# A nanobody interface on a ferrichrome transporter ATP-binding protein

## The starting design and its site

The starting design was a 118-residue nanobody (VHH) modelled against the ATP-binding protein of a ferrichrome ABC transporter from Bacillota. All structures and binding effects described here, however plausible, were computed rather than measured. Residues are numbered sequentially along each chain, not by an antibody scheme.

Target sequence: MEIKKLNFYYGSKHVIKDLSLTFDNGKITTLLGSNGCGKSTLFKLCTKELPIRHGIIKLNDKNIDDINRKDFAKKVAIVHQQNKFVGDIDVESLVSYGRNPYLSFMEGLDEKDNYEIETAIRLCGLEDIRKKFISQLSGGQLQRVWIAMSIAQKTEILFLDEPTTYLDIKYQIEILELVKKLNKELSTTIIMVLHDINQALQYSDEVVGMYNGKVEFKGDPKVELTEESISRIYDTKLSIEKFKNRLIVLPKF

Starting nanobody: EVQLVESGGGLVQPGGSLRLSCAASGYTETFDIMGWYRQAPGKGREFVAAIDDDGETFYADSVKGRFTISRDNSKNTVYLQMNSLRAEDTAVYYCAALGWGREISLYWGQGTQVTVSS

Predicted starting complex, target first:
Amino acid sequence: MEIKKLNFYYGSKHVIKDLSLTFDNGKITTLLGSNGCGKSTLFKLCTKELPIRHGIIKLNDKNIDDINRKDFAKKVAIVHQQNKFVGDIDVESLVSYGRNPYLSFMEGLDEKDNYEIETAIRLCGLEDIRKKFISQLSGGQLQRVWIAMSIAQKTEILFLDEPTTYLDIKYQIEILELVKKLNKELSTTIIMVLHDINQALQYSDEVVGMYNGKVEFKGDPKVELTEESISRIYDTKLSIEKFKNRLIVLPKF
Amino acid sequence: EVQLVESGGGLVQPGGSLRLSCAASGYTETFDIMGWYRQAPGKGREFVAAIDDDGETFYADSVKGRFTISRDNSKNTVYLQMNSLRAEDTAVYYCAALGWGREISLYWGQGTQVTVSS
């Protein structure tokens, strides 16, 4: 996905400022930056939740404005920061909603749809809970179900908007290991927002640092994440230290 | 209001031991990183040890093998067991806590004095 000279305003507030960025196919790319720097707005523009007035977003050399919504939903999926479902349904039924872009009016699920649903359930480790109602699940289990629904959609690109923020650390690690597994097994392009810079170091092929509606850096997290680059996108003094051949971000005095 | 309060400092002879504690209050989540820094007279603050919320530990080379960091996440408390103390360990020891929430939050304690002398 290629972004060219993107601009976006909420009223008079210029939120995305002449932004150009390319997301590389088959990689896990993590967006970093403080709240209000434009990450969520950028996701909404890339997923067509917000209209593009200025600039261009291309998917496979085609302007996304020229792709109808049903065809776009076969190419791009998103798991939102907060996901809601009205009512109570079992896990398998919620996952099956990922097939909706492939259904016509009054059509049921076919054999191919059932295959993709089964594959999503298996890849996300949901076999033992597939008949449980979603109200019976932990936050971590429910997050796996939302990811499985997006996998059943069978897209080229998956956006994950803060997939770990409301989870205890154990479940955060489990979700990030799942994301890494899905990227490896499906070769799906994954673009996510994380706040934990150490998780971005560990789970990302590339990082994109955003500040004030602009891209400050993009590339290998082991190269791009430095004391200087972190201080450009966050107003907190942090250091990056090497221990046992890994890098870790720590408090800086 | 978030507060970090250090305790356990004092005067000790070379080769002795001290245990520092730092309790955090006013923070509703578990800190992602807690750690200890120190400042000797006329020097900047230097890193001593850190521990993440998964229990992985990190030590400065100068204290490795002598100091042990641990934490109790249920109490938002970090500890530093200091053994085989040396004169060069004399400093004010500061607690630090870092959270990756919606915004990065970094808090410092007021410090506790450790003095190693005959």
């Amino acid at each position: 996905m290629e972004i060219k000279k993107l601009n976006f305003y909420y009223g008079s507030k210029h939120v995305i400022k002449d932004l150009s960025l390319t997301f590389d196919n088959g990689k896990i790319t993590t967006l970093l930056g403080s709240n209000g720097c434009g990450k969520s707005t950028l996701f909404k523009l890339c997923t067509k939740e917000l209209p593009i007035r200025h600039g261009i977003i291309k998917l496979n050399d085609k302007n996304i404005d020229d792709i109808n919504r049903k065809d776009f939903a076969k190419k791009v999926a998103i798991v939102h920061q907060q996901n809601k479902f009205v009512g109570d349904i079992d896990v398998e039924s919620l996952v099956s909603y990922g097939r909706n872009p492939y259904l016509s009016f009054m059509e049921g699920l076919d054999e191919k749809d059932n295959y993709e649903i089964e594959t999503a359930i298996r890849l996300c480790g949901l076999e033992d809970i597939r008949k449980k109602f979603i109200s019976q699940l932990s936050g971590g289990q429910l997050q796996r179900v939302w990811i499985a629904m997006s996998i059943a959609q069978k897209t080229e690109i998956l956006f994950l908007d803060e997939p770990t923020t409301y989870l205890d650390i154990k479940y955060q690690i489990e979700i990030l290991e799942l994301v890494k597994k899905l990227n490896k097994e499906l070769s799906t392009t994954i673009i996510m927002v994380l706040h934990d810079i150490n998780q971005a170091l560990q789970y990302s092929d590339e990082v994109v640092g955003m500040y004030n509606g602009k891209v400050e850096f993009k590339g290998d997290p082991k190269v791009e994440l430095t004391e200087e680059s972190i201080s450009r996108i966050y107003d907190t003094k942090l250091s990056i230290e090497k221990f046992k051949n890994r890098l870790i971000v720590l408090p800086k005095f | 209001e978030v507060q970090l309060v250090e305790s356990g400092g004092g005067l000790v002879q070379p080769g002795g031991s001290l245990r520092l504690s730092c309790a955090a209050s006013g923070y509703t989540e578990t800190f992602d990183i807690m750690g200890w820094y120190r400042q000797a007279p006329g020097k900047g603050r230097e890193f001593v040890a850190a521990i993440d919320d998964d229990g992985e530990t990190f030590y400065a080379d100068s204290v490795k093998g002598r100091f042990t960091i641990s934490r109790d996440n249920s109490k938002n408390t970090v500890y530093l067991q200091m053994n085989s103390l040396r004169a060069e360990d004399t400093a004010v020891y500061y607690c630090a806590a870092l959270g990756w929430g919606r915004e990065i939050s970094l808090y410092w304690g007021q410090g506790t004095q450790v003095t190693v002398s005959s």

The nanobody engaged the target with its framework as well as its complementarity-determining regions (CDRs). Binder residues Y37, A96, L98, L106 and W108 gathered around target P251, on a strand near the C terminus, while I33, F47 and F58 covered the adjoining hydrophobic surface of target F243, I248 and L250. CDR3 extended toward the target loops carrying N35, H195 and T236, and binder E56 formed a salt bridge with target R246.

Every edit was made in the binder. Each mutant was built from, and compared with, the best design up to that point, termed the reference.

## The CDR loops and their flanks

It seemed from the prediction that W100→Y lowered affinity for the target. The CDR3 tryptophan had lain against target H195, D196, I197, L238 and V249 and hydrogen-bonded to D196, whereas the mutant could not be placed reliably. The smaller phenol ring probably could not reproduce the indole's combination of broad surface and hydrogen-bond geometry.

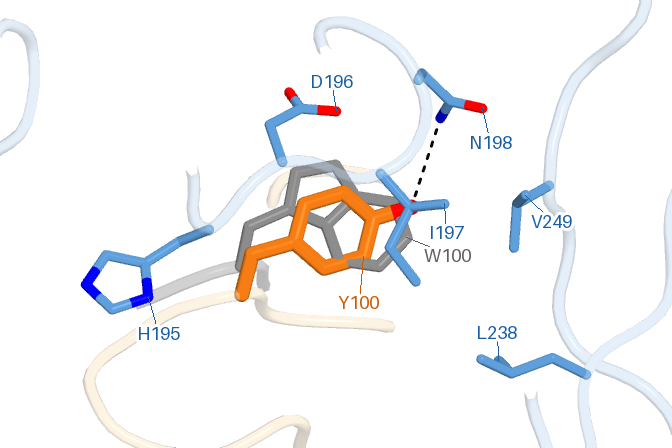
W100→Y beside target H195, D196, I197, L238 and V249, with the old side chain in gray, the new one in orange and target residues in blue. The close-ups each come from a single predicted structure, whose polar contacts are dashed; the text follows the consensus of the predictions, so the two can differ.

D53→K gave a better predicted binder and became the reference. This CDR2 position rested against target I169 both before and after the edit, so the contacts did not explain the gain. Lysine's methylene chain may have suited an isoleucine neighbour better than a short carboxylate did, or the reversal of charge may have helped.

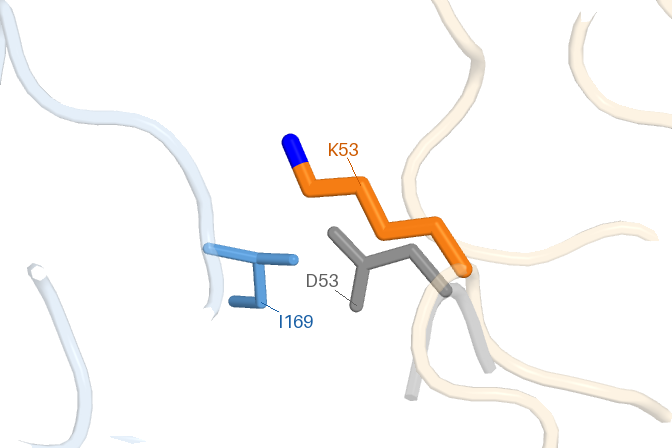
D53→K next to target I169.

For I33→L/G101→R, predicted affinity was diminished relative to the reference. In CDR1, L33 kept the contact with target L250 and added P251. In CDR3, where glycine had only grazed target H195, R101 hydrogen-bonded to the backbone of target T165. Binder I104 also reached target L238, but W100 lost its hydrogen bond to target D196. That loss may have outweighed the additions, although neither edit could be blamed individually.

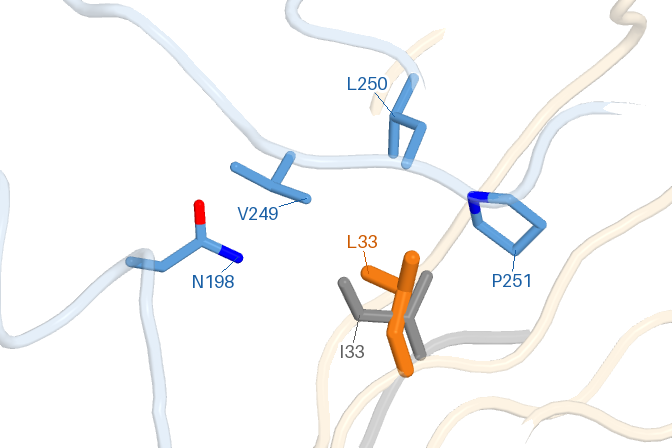
I33→L with target N198, V249, L250 and P251.

If Y59→K were adopted, the reference was expected to be roughly matched as a binder. Tyrosine and lysine alike made only glancing contact with target F243, suggesting that this CDR2 side chain contributed little to the interface. The edit was not carried forward.

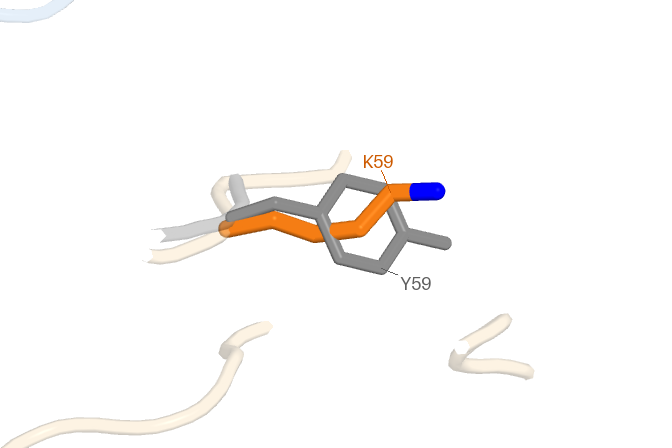
Y59→K, with no target residue near enough to be drawn.

## CDR3 and CDR2 over the target's strands and loops

In the model, L98→F appeared to leave the nanobody far worse at binding. The CDR3 leucine had fitted against target L238 and P251, and with phenylalanine no dependable binding arrangement emerged. A rigid aromatic ring was plausibly too bulky for a site already surrounded by binder side chains.

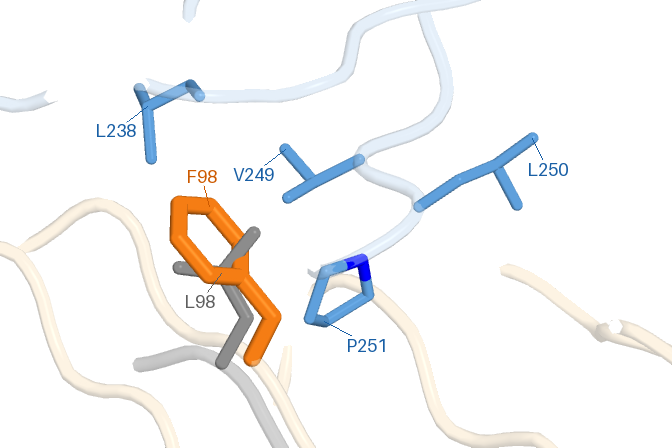
L98→F among target L238, V249, L250 and P251.

It seemed that F58→H/L98→D left predicted affinity much lower. Binder F58 had covered target F243 and I248, and L98 had met L238 and P251, but the mutant's position was uncertain. Both edits put polar groups against hydrophobic surface. Burying an aspartate is generally costly, though its share of the loss was not isolated.

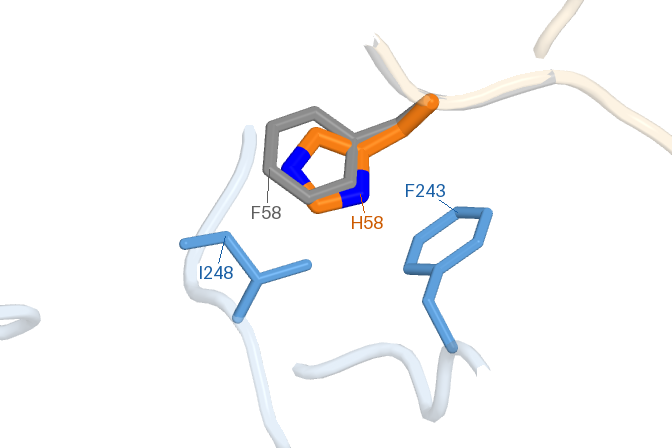
F58→H near target F243 and I248, with the mutant superimposed on the reference pose.

G99→S/R102→K yielded a far better predicted binder, and both edits joined K53 in the reference. Position 99 had no consistent target contact as either glycine or serine. R102 had hydrogen-bonded through its backbone to target N35; K102 made a backbone-to-backbone bond with that residue and also lay against it. Binder I104 gained a backbone hydrogen bond to target T236, while Y37 and Y94 lost contact with target F253, and W100 with target L238. CDR3 may have settled into a more favorable conformation, perhaps with serine limiting its flexibility, but the credit could not be divided between the edits.

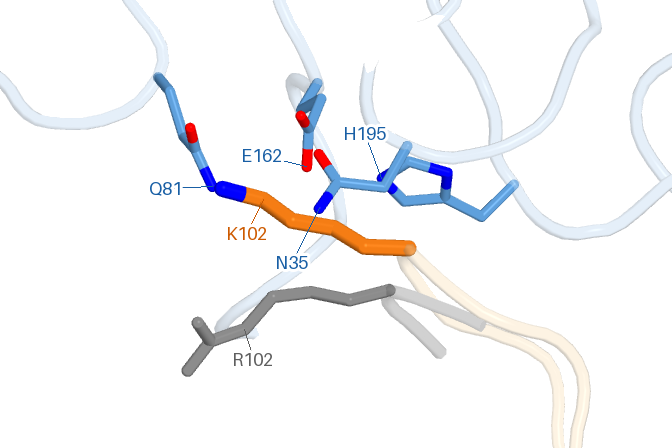
R102→K with target N35, Q81, E162 and H195.

With L98→V, computed affinity fell far below that of the new reference. Leucine had still contacted target P251, whereas the valine mutant had no trustworthy placement. Valine is hydrophobic but shorter and branched nearer the backbone, which suggested that the site required leucine's reach and shape as well as its nonpolar character.

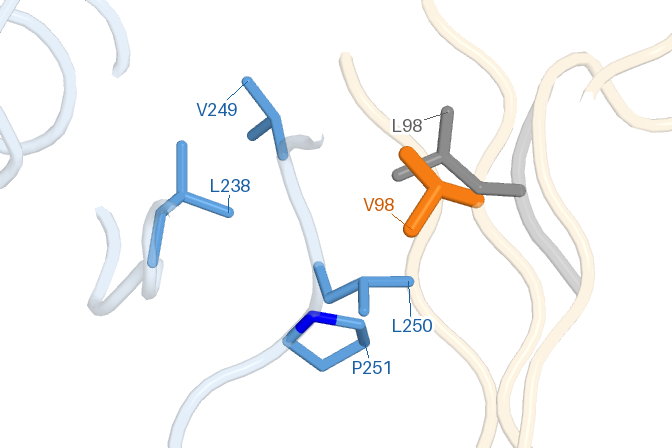
L98→V facing target L238, V249, L250 and P251.

If G101→Y went ahead, the reference was predicted to remain the better binder. Tyrosine met target Y166, but the backbone hydrogen bond that G101 now made to target H195 disappeared. Binder K102 reverted to the earlier kind of backbone bond with target N35 and no longer lay against it, and I104 lost its bond to target T236. Restored contacts of Y94 with target F253 and W100 with target L238 apparently did not compensate. Together with the earlier arginine mutant, this suggested that large side chains at 101 disturbed the loop's hydrogen bonding.

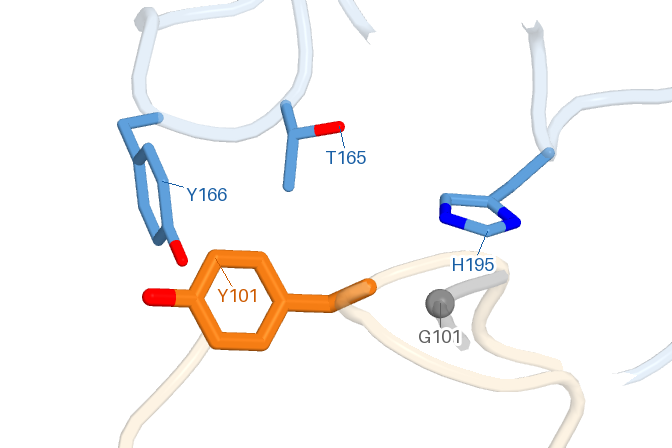
G101→Y beside target T165, Y166 and H195.

As modelled, A50→D/F58→W appeared to make the nanobody much worse at binding. In CDR2, A50 had just brushed target L250 and F58 had lain across target F243 and I248; the mutant's contacts could not be established. A carboxylate beside leucine, an oversized ring, or both could have been responsible.

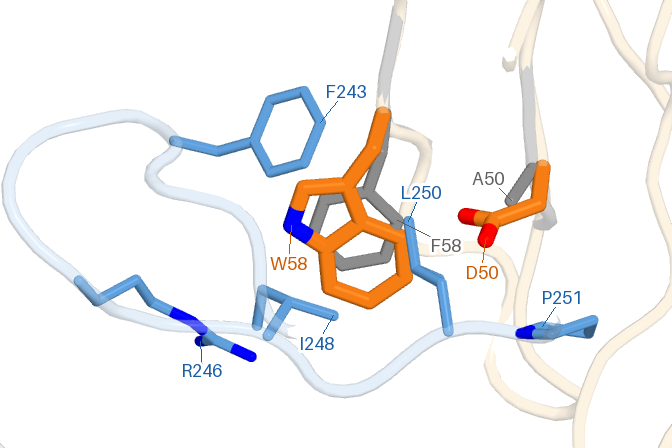
A50→D/F58→W overlaid on the reference pose, with target F243, R246, I248, L250 and P251.

L98→H seemed to leave the expected affinity far lower. Leucine's contact with target P251 gave way to an ill-defined complex. Histidine is flat and polar, and its result agreed with those for phenylalanine, aspartate and valine in pointing to a narrow preference for leucine's shape and chemistry.

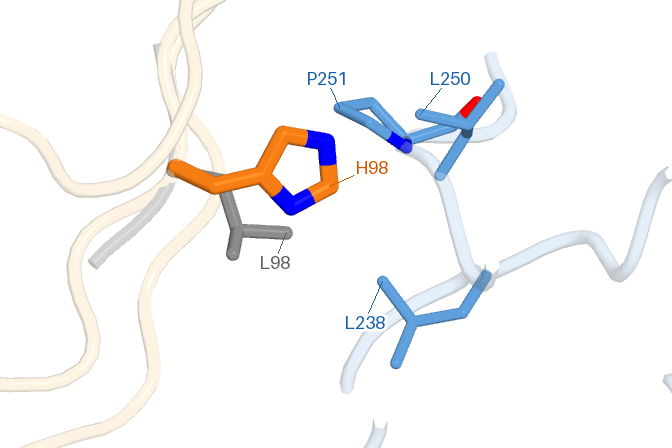
L98→H placed on the reference pose, near target L238, L250 and P251.

## Around the target's T236 loop and helices

I33→V/I104→L produced a far worse predicted binder. I33 had touched target L250, while I104 had rested on target Y234 and T236 and bonded to the latter through its backbone. No reliable pose was obtained for the mutant. Since both edits preserved hydrophobicity, side-chain shape probably mattered at one or both positions.

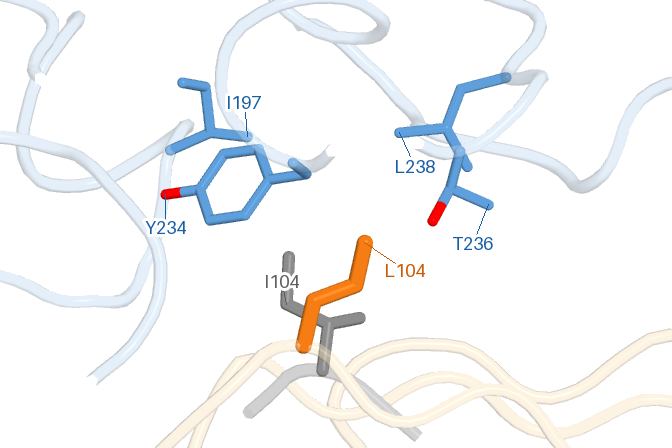
I104→L with target I197, Y234, T236 and L238.

For K53→R/I104→Q, modelled affinity was greatly diminished against the reference. K53 had contacted target I169, and I104 target Y234 and T236, but neither replacement could be located with confidence. Arginine preserved the positive charge, whereas glutamine made a hydrophobic contact polar. The latter was thus the likelier cause on chemical grounds, although neither edit was tested alone.

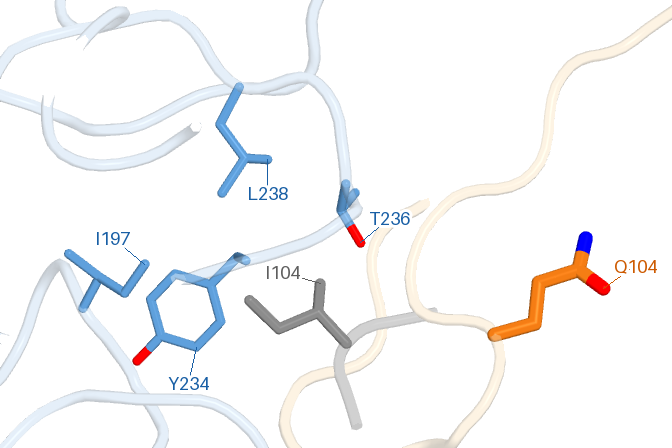
I104→Q superimposed on the reference pose, beside target I197, Y234, T236 and L238.

If W100→Y were made in this later background, the reference was predicted to be much the better binder. Tryptophan had retained its contacts with target H195, D196, I197 and V249, including the hydrogen bond to D196, and tyrosine again left the binding mode unresolved. The intervening edits had apparently not relieved the dependence on the indole.

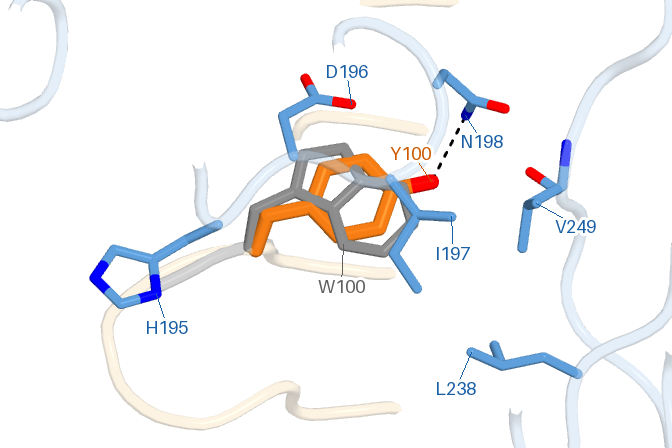
W100→Y in the later background, with target H195, D196, I197 and V249.

In the model, D52→L appeared to leave the nanobody far better at binding, and the edit was kept. The CDR2 aspartate had made no persistent target contact, and leucine only skimmed target R246. Elsewhere, binder D54 gained contact with target I173, I33 shifted from target L250 to P251, and I104 lost its backbone bond to target T236. Direct contacts did not account for so large a gain; removing a charge beside binder D54 and E56 may have let CDR2 sit more favorably.

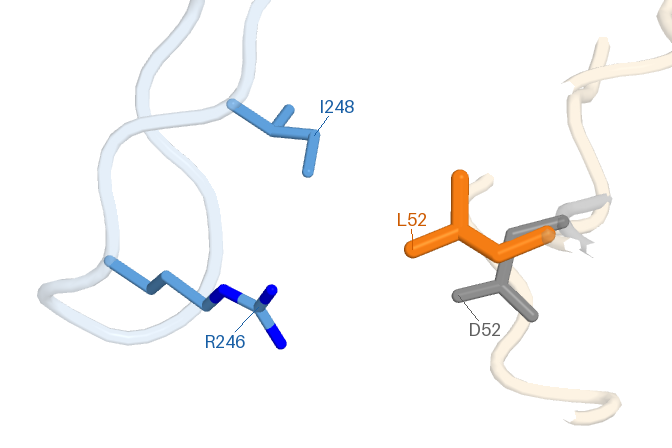
D52→L near target R246 and I248.

## The interface as a whole

The best design overall carried D52→L/D53→K/G99→S/R102→K. It was predicted to bind far better than the starting nanobody, and its interface was modelled with confidence.

Final nanobody: EVQLVESGGGLVQPGGSLRLSCAASGYTETFDIMGWYRQAPGKGREFVAAILKDGETFYADSVKGRFTISRDNSKNTVYLQMNSLRAEDTAVYYCAALSWGKEISLYWGQGTQVTVSS

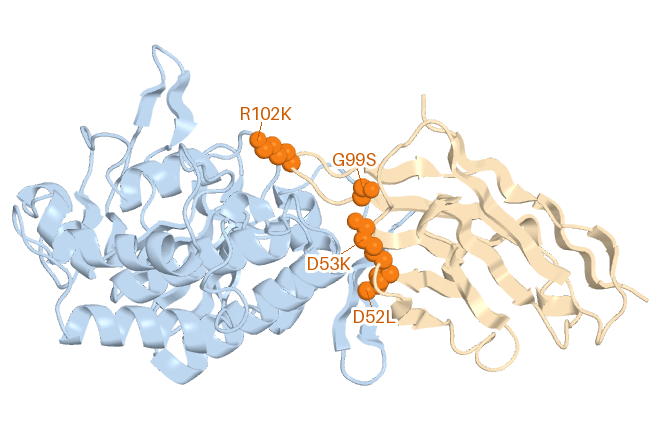
The final complex, with the target in pale blue, the binder in pale orange and side chains that differ from the start as orange spheres.

The predictions favored a closely fitted hydrophobic surface around target P251, supplied by binder I33, Y37, A96, L98, L106 and W108. Beside it, the aromatic F47 and F58 covered target F243, and E56 paired with target R246. Single edits most firmly supported leucine at 98, tryptophan at 100 against target H195 to I197, and glycine at 101. Support for I33, F58 and I104 came only from paired edits, and the framework contacts were not varied. The favored changes lay around this core: leucine at 52 and lysine at 53 in place of aspartates, and serine at 99 together with lysine at 102, whose backbone met target N35.

The predictions argued against resizing L98 or W100, adding bulk at 101 and, less directly, placing polar or charged groups on the hydrophobic strand surface. Even conservative replacements could be costly, and new contacts were no advantage in the mutants at 101 that also lost CDR3 hydrogen bonds. Like charges remained close between binder D32 and target D196 and between binder K64 and target K244, and the effect of relieving them was untested.